Q: The target is the C-terminal domain of a Paenibacillus beta-galactosidase: MQSRLPAGVTAQLRTDGDSDYVFLLNFSGAVARVELDQNGYVDVESGKVVTGQVELPVNGAYILRRNANTVQK

The starting antibody Fv, numbered sequentially along each chain, is: VH: QVQLVQSGAEVRKPGASTKVSCKASGYTSLYDLTHWVRQAPGQGLEWMGIIVLLDVPATYAQKLQGRVTMTRDTSTSTVYMELSSLRSEDTAVYYCARTPPRSSYHFSIFAYWGQGTLVTVSS VL: QSVLTQPSSVSGTPGQRVTISCSGSSSNIGGYYVNWYQQLPGTAPKLLIYGNNKRPSGVPDRFSGSKSGTSASLAISGLQSEDEADYYCAALDSSLKAAVFGGGTKLTVL

In silico complex, binder last:
Amino acid sequence: MQSRLPAGVTAQLRTDGDSDYVFLLNFSGAVARVELDQNGYVDVESGKVVTGQVELPVNGAYILRRNANTVQK
Amino acid sequence: QVQLVQSGAEVRKPGASTKVSCKASGYTSLYDLTHWVRQAPGQGLEWMGIIVLLDVPATYAQKLQGRVTMTRDTSTSTVYMELSSLRSEDTAVYYCARTPPRSSYHFSIFAYWGQGTLVTVSS
Amino acid sequence: QSVLTQPSSVSGTPGQRVTISCSGSSSNIGGYYVNWYQQLPGTAPKLLIYGNNKRPSGVPDRFSGSKSGTSASLAISGLQSEDEADYYCAALDSSLKAAVFGGGTKLTVL
Repeated sequence: MQSRLPAGVTAQLRTDGDSDYVFLLNFSGAVARVELDQNGYVDVESGKVVTGQVELPVNGAYILRRNANTVQK
Repeated sequence: QVQLVQSGAEVRKPGASTKVSCKASGYTSLYDLTHWVRQAPGQGLEWMGIIVLLDVPATYAQKLQGRVTMTRDTSTSTVYMELSSLRSEDTAVYYCARTPPRSSYHFSIFAYWGQGTLVTVSS
Repeated sequence: QSVLTQPSSVSGTPGQRVTISCSGSSSNIGGYYVNWYQQLPGTAPKLLIYGNNKRPSGVPDRFSGSKSGTSASLAISGLQSEDEADYYCAALDSSLKAAVFGGGTKLTVL
């Protein structure tokens, strides 16, 4: 996720063993498009499934949840 | 409306740590975004970082990375800011501030502020 | 040293119009919304202007904000004694990946 971020966007990843959470902050002065590294993400605020890309508005934040892949590498 | 109540003033020695709490009352949500901002005596405002009540890692100001840790207790709607390896220049009033409700897309707006917590670092 | 530049002080008399400038760069004000905060003596800051020029509920319309290029301005018309406070501009900064503030402006009402 980190290496795929547009300039000015930050990502923080947390796993709790059942779910993974990604906290995206758009510090850039423009709408930012973030490529998702897998399927299965849900925007936790809206409950909507998101796939492919998410679009962060100017001054925007997203919190995404997915089922955890806790045994991966 | 949201009220933010912070823990009381503290006096610490250089090299110690301080941990300030910020409890929200009224409407709260796991998705609420809380900033920490400090103000040294007679100085301006300095952003320290942002945390959400949901258990995800906080984002910290680069100059404080490694000394600051922000945590939360979702059951009490409380967030915490801990600053370690204290120096005299860390003497400041520490504020928590929250974005407007349902505004996760506009996280830069500090709509509600706690009363502030004075942390004094002296030997 | 603050990232955004404000005058250290401004003054005016009741009824006058004063302005407070805020100068930044393309990495902050040039690309981002500007917010303004009022801090009365001994109190926490309070949101005064957001989104360059919008007033939250309860802020009188004699407070106004504007932005041009990499600079922003807060104007206070009909100055009143209770306006005596410190004023801070703020924006996000893409290089620092942080919120940044001006150094603050002390407004004195004479």

A: Every structure and effect described here comes from computational prediction, not measurement.

Q: Do VH D55Y, VL L92F and VL S94K together weaken the predicted interaction?

A: Yes, greatly. VH D55 in CDR-H2 forms a salt bridge with target R14. In CDR-L3, VL L92 packs against target F27 and N59, while VL S94 grazes G8, F27 and S28. The variant has no reliable pose. Losing the charge pair may matter, but the three changes cannot be separated. The starting design remains the parent sequence, the best so far, on which the next round builds.

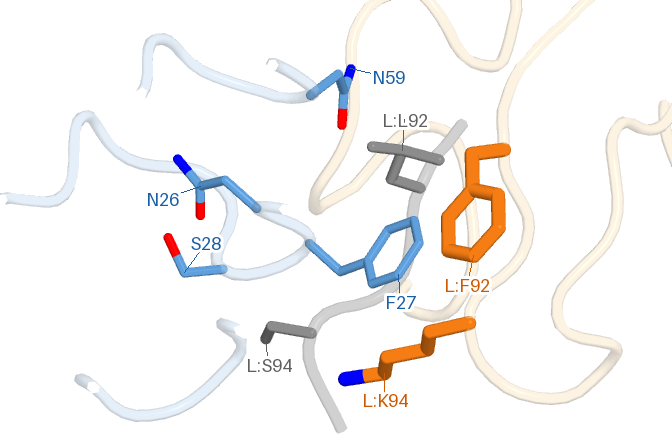
VL L92F and S94K near target F27, S28 and N59, with old side chains gray, new ones orange and target residues blue. Here and below, any dashes link polar atoms that lie close in one sampled model; some don't hold up in repeat predictions, and the text doesn't count them.

Q: Does VH F107V lose or gain predicted affinity?

A: It loses a great deal, and no convincing pose emerges. In the parent sequence, this CDR-H3 ring lies against target L25, N26, F27, N59, G60 and A61, with a backbone-to-backbone hydrogen bond to N59. Valine is probably too small to cover that patch.

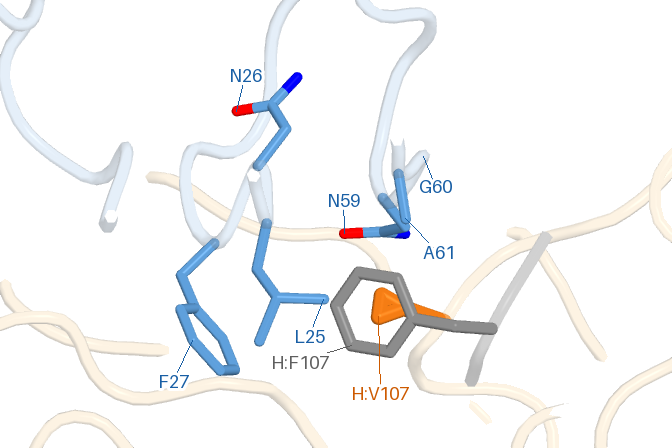
VH F107V beside target L25, F27, N59 and A61.

Q: Which direction does predicted binding move with VH Y105V?

A: Sharply downward. This CDR-H3 tyrosine rests on target P57, and the valine variant cannot be placed confidently. That contact alone hardly explains the drop; a side chain that branches next to the backbone may suit the loop poorly.

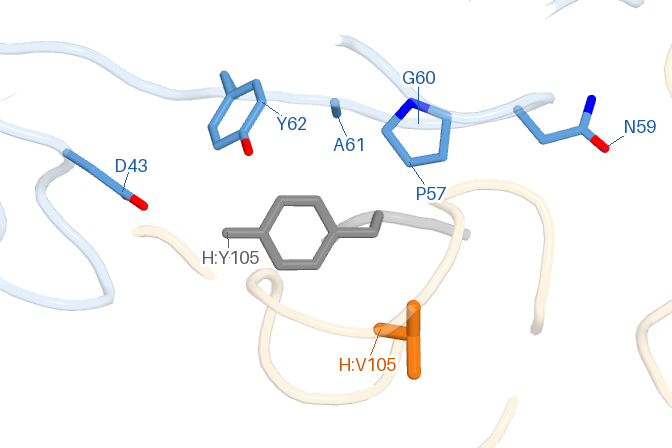
VH Y105V near target P57, G60 and Y62.

Q: Is VH D55P neutral for modelled binding?

A: No, it is very detrimental, leaving no dependable pose. Proline cannot form the aspartate's salt bridge with target R14, and it also constrains the backbone. Either could be responsible.

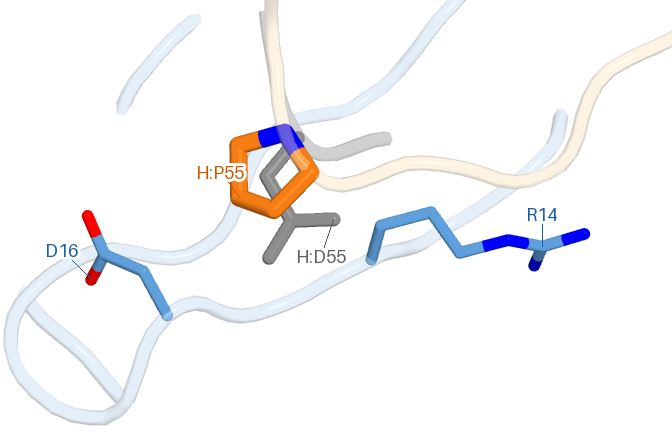
VH D55P near target R14 and D16.

Q: Does VL Y32F weaken the predicted interaction?

A: No, it tightens greatly. The CDR-L1 tyrosine packs along target F27, S28 and G29 and hydrogen-bonds to the backbone of F27 and G29. Phenylalanine gives up those bonds but stays against F27 and G29. Elsewhere, hydrogen bonds appear from VH S104 to target E45 and from VL Y33 to target N59, while a few packing contacts go. Removing the hydroxyl may let the binder settle more favorably. This becomes the parent sequence.

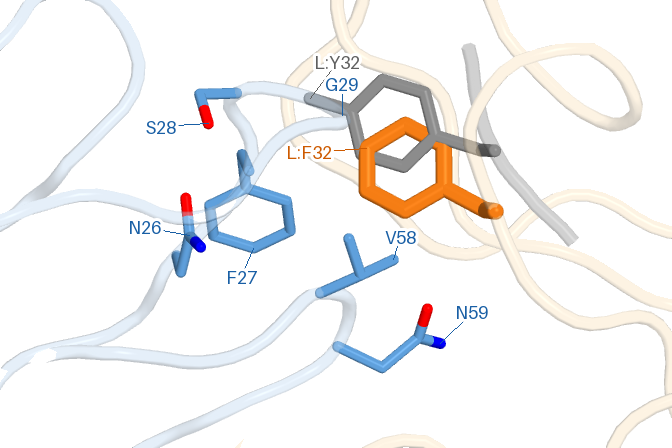
VL Y32F beside target F27, S28 and G29.

Q: Does VH F107D lose or gain predicted affinity?

A: It loses heavily, with no credible pose. A short, charged side chain replaces the ring covering target L25, F27 and N59 through A61. Burying a carboxylate on this largely nonpolar patch is probably costly.

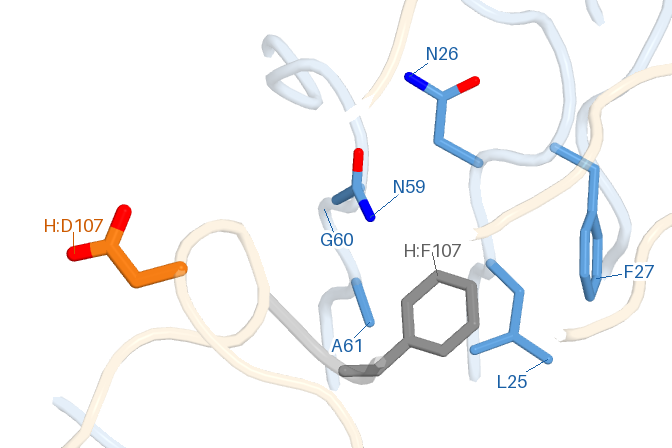
VH F107D, laid onto the parent sequence's pose, near target L25, F27 and A61.

Q: Which way does predicted binding move with VH H106K and VH F107Y?

A: Far downward. Both original residues make backbone hydrogen bonds with target N59, and the variant has no trustworthy pose. The added charge or the added hydroxyl could disturb this close fit, but the pair does not reveal which.

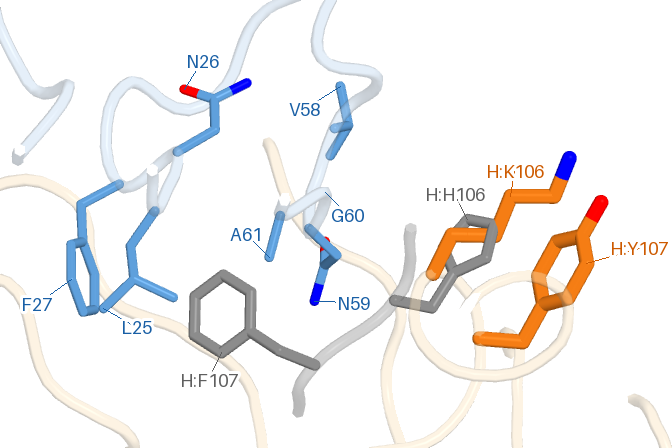
VH H106K and F107Y, laid onto the parent sequence's pose, near target F27, V58 and N59.

Q: Are VH P57M and VL L92T together neutral for modelled binding?

A: No, they are detrimental. VH P57 in CDR-H2 touches target Q12, whereas methionine reaches R14, Y21 and F23. Meanwhile, VH V56 loses target R14 and F23, and VH T59 loses target L25. Threonine at VL 92 keeps target F27 and trades packing on N59 for a hydrogen bond. The new contacts apparently fail to repay the displaced ones, so the parent sequence stays.

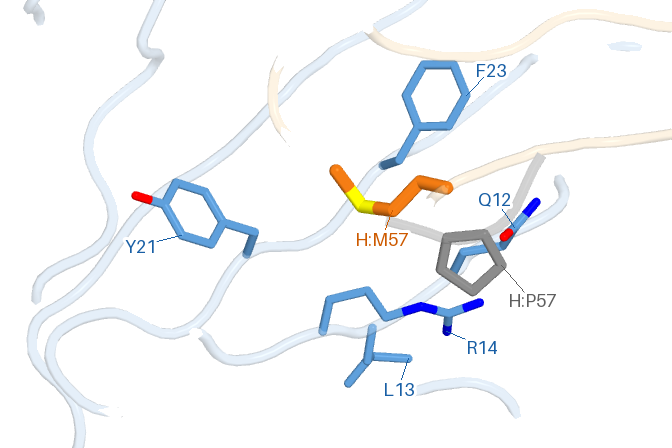
VH P57M near target Q12, R14, Y21 and F23.

Q: Do VH Y105G and VH S108D weaken the predicted interaction?

A: No, it tightens. The tyrosine packs on target P57 and Y62 and has a backbone bond to G60; glycine only brushes N59, G60 and A61. Aspartate keeps the serine's hydrogen bond to target N59. VH I50 regains target L25 and VH H106 packs on target N59, although VH S104 loses its bonds to target E45 and A61.

The ring is therefore dispensable here, and glycine may allow a loop shape that valine hinders. Neither change is isolated, and both join the parent sequence.

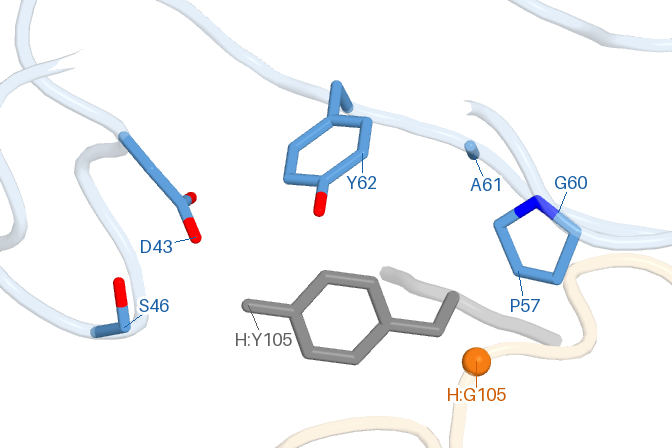
VH Y105G near target P57, G60, A61 and Y62.

Q: Does combining VH T59A and VL F32Y lose or gain predicted affinity?

A: It loses a lot. VH T59 packs on target L25, while alanine touches Q12 instead. The restored VL tyrosine hydrogen-bonds to the backbone of target F27, S28 and G29 but lacks phenylalanine's contact with N59. This fits the earlier preference for phenylalanine, though the alanine may contribute.

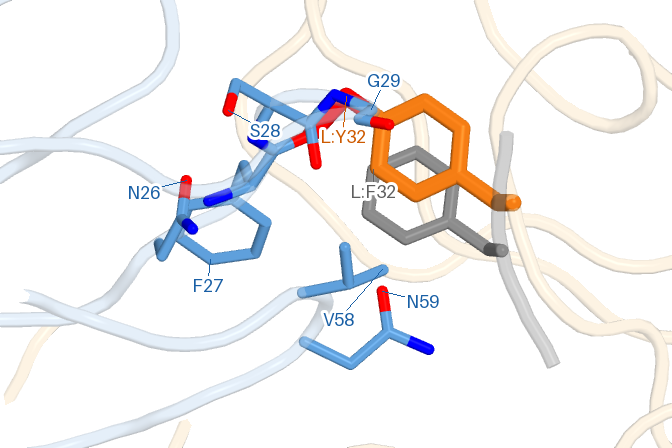
VL F32Y beside target F27, S28, G29 and N59.

Q: Which direction does predicted binding move with VH A58D?

A: Downward. This CDR-H2 alanine only skims target Q12, and aspartate finds no lasting partner. VH R102 gains a salt bridge with target E45, but VH I50 loses target L25 and VH V56 loses target F23. The harm seems indirect, perhaps through a shift of the loop.

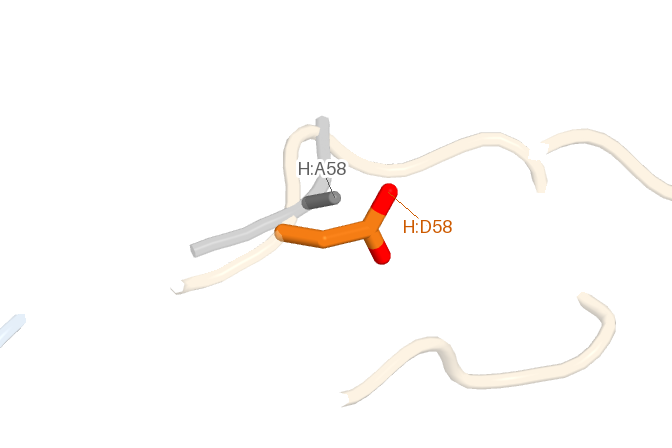
VH A58D, with no target residue close enough to be drawn.

Q: Is VH P57E neutral for modelled binding?

A: No, it is detrimental. Proline packs on target Q12, which glutamate hardly reaches. The salt bridge from VH D55 to target R14 disappears, as does the packing of VH I50 on target L25 and VH V56 on target F23. Since the methionine variant also loses that F23 contact, proline may hold CDR-H2 in a useful shape.

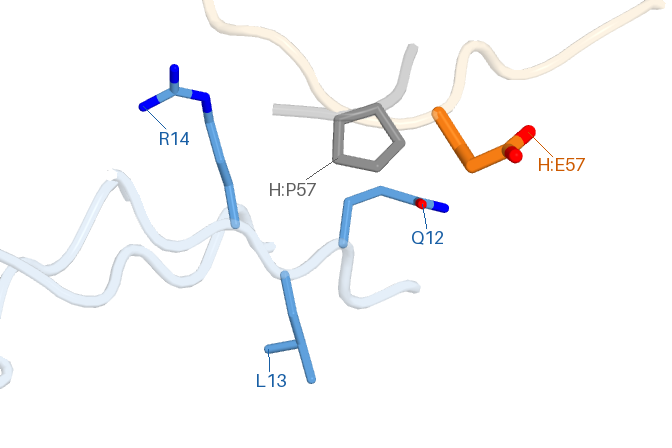
VH P57E near target Q12, L13 and R14.

Q: Do VH L54F and VL L92K weaken the predicted interaction?

A: Yes, severely. Phenylalanine at VH 54 extends the leucine's contact with target Y21 to V44 and I63. Lysine at VL 92 hydrogen-bonds to target N59 but leaves F27, and both VH F107 and VH D108 lose their bonds to target N59. Lysine may disrupt that cluster, although this round cannot assign the blame.

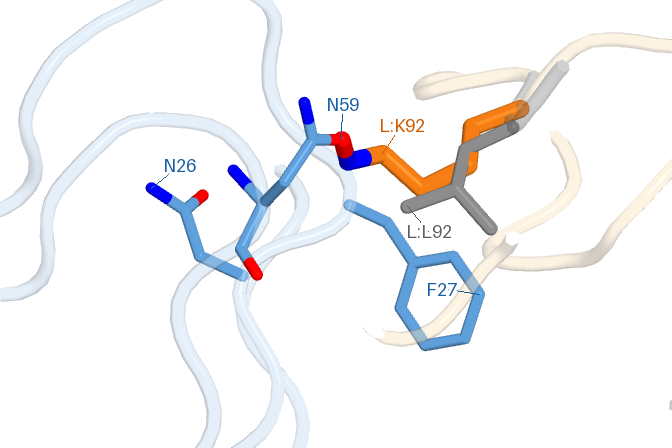
VL L92K near target N26, F27 and N59.

Q: With VH V56S, VH T59V and VH F107T, is predicted affinity lost or gained?

A: Much is lost. Serine at VH 56 gives up target F23 and nearly leaves R14, while valine at VH 59 scarcely meets target L25. Threonine at VH 107 hydrogen-bonds to target N59 and stays against G60 and A61, but no longer covers L25 or F27. All three reduce hydrophobic contact, which plausibly explains the decline.

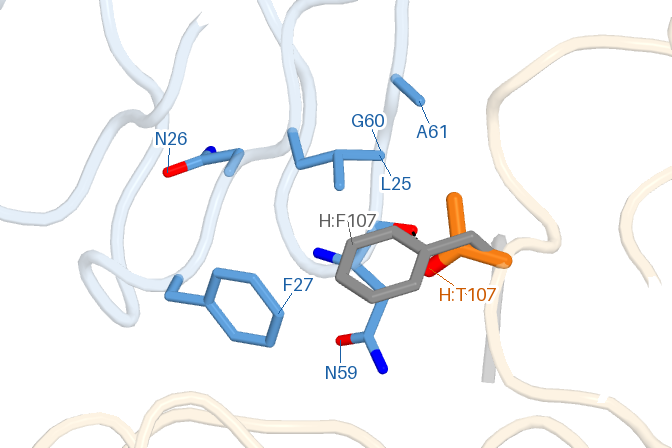
VH F107T near target L25, F27, N59 and A61.

Q: Which way does predicted binding move with VH I50L, VH L54P and VH P101Y?

A: Upward. VH P101 in CDR-H3 has no persistent target contact, but tyrosine packs against target D43, V44, E45, A61, Y62 and I63, hydrogen-bonding to D43 and the I63 backbone. Leucine at VH 50 keeps target L25. Proline at VH 54 leaves target Y21, while VH L53 takes up Y21 and F23. VH Y31 also gains a hydrogen bond to target R65.

The tyrosine is an appealing explanation, since both its ring and its hydroxyl find partners, but it is never tested alone. All three changes enter the parent sequence.

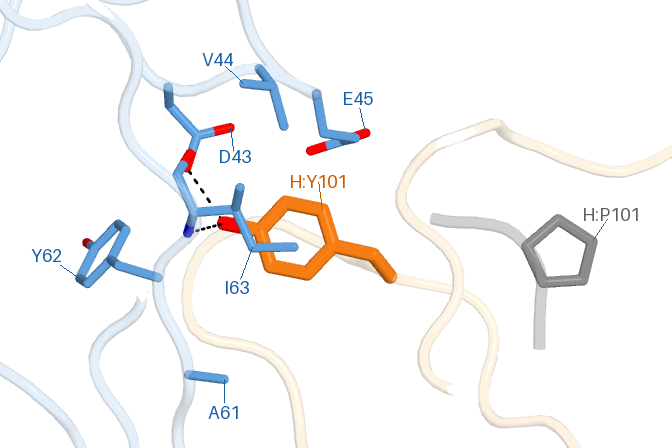
VH P101Y near target D43, E45, Y62 and I63, with the old binder laid onto the new pose.

Q: Are VH F107Y, VL S94E and VL K97G together neutral for modelled binding?

A: No, they are detrimental. Tyrosine keeps the phenylalanine's contacts and adds a hydrogen bond to the target N26 backbone. Glutamate, like serine, touches target S28, while glycine loses most of the lysine's packing on target F27. VH L53 and V56 also leave target F23. The lost packing may outweigh the extra bond, so the parent sequence stays.

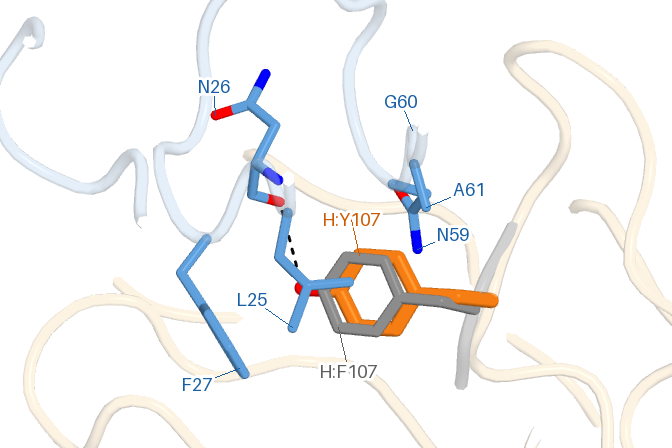
VH F107Y beside target L25, N26, F27 and N59.

Q: Does VH L33I weaken the predicted interaction?

A: No, it is essentially unaffected. This CDR-H1 leucine just grazes target L25, whereas isoleucine packs on F23. Either hydrophobic shape appears acceptable, and leucine is retained.

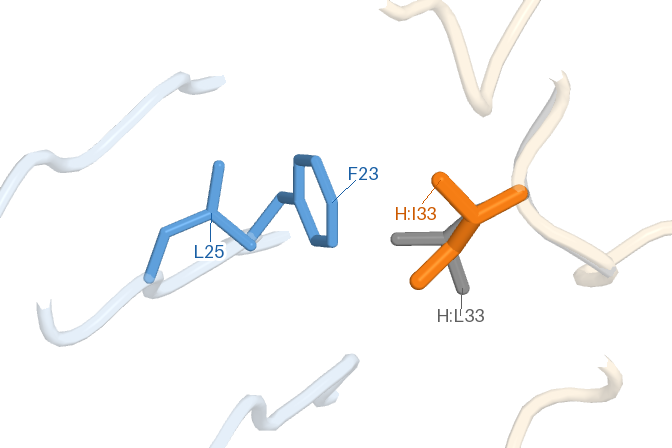
VH L33I near target F23 and L25.

Q: Which design is best overall?

A: The one carrying VH I50L, L54P, P101Y, Y105G and S108D with VL Y32F. It has a confident modelled interface and is predicted to bind far better than the start.

Its sequence is: VH: QVQLVQSGAEVRKPGASTKVSCKASGYTSLYDLTHWVRQAPGQGLEWMGLIVLPDVPATYAQKLQGRVTMTRDTSTSTVYMELSSLRSEDTAVYYCARTPYRSSGHFDIFAYWGQGTLVTVSS VL: QSVLTQPSSVSGTPGQRVTISCSGSSSNIGGFYVNWYQQLPGTAPKLLIYGNNKRPSGVPDRFSGSKSGTSASLAISGLQSEDEADYYCAALDSSLKAAVFGGGTKLTVL

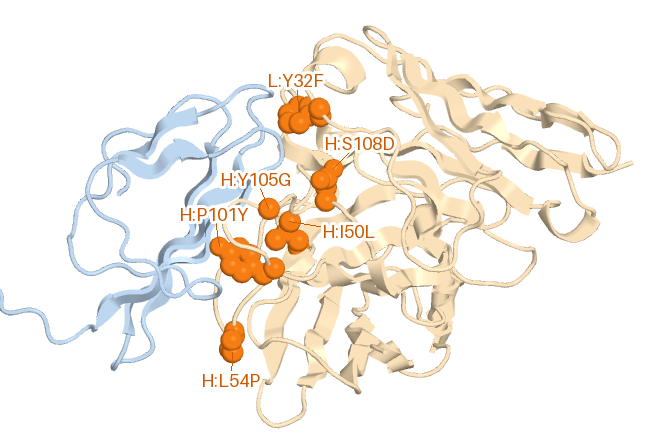
The final complex, with the target pale blue, the binder pale orange and side chains that differ from the start as orange spheres.

Q: What does this target want from a binder?

A: The predictions favor nonpolar cover over target F23, L25 and F27, with hydrogen bonds around N59. Phenylalanine suits VH 107, where every variant with a replacement fares worse. At VL 32, phenylalanine beats tyrosine, the clearest gain from a single change. Leucine at VL 92 and lysine at VL 97 add packing on target F27.

In CDR-H2, the predictions favor hydrophobic residues at VH 50, 52, 53 and 56, with proline at 57, alanine at 58 and threonine at 59. Aspartate remains the choice at VH 55, though its salt bridge is not among the final contacts. In CDR-H3, they favor tyrosine at VH 101 against target D43 and I63, glycine at VH 105 and aspartate at VH 108, each supported only in combination.

They argue against small or charged residues at VH 107, valine at VH 105, acidic residues at VH 57 or 58, and trading hydrophobic packing for extra hydrogen bonds.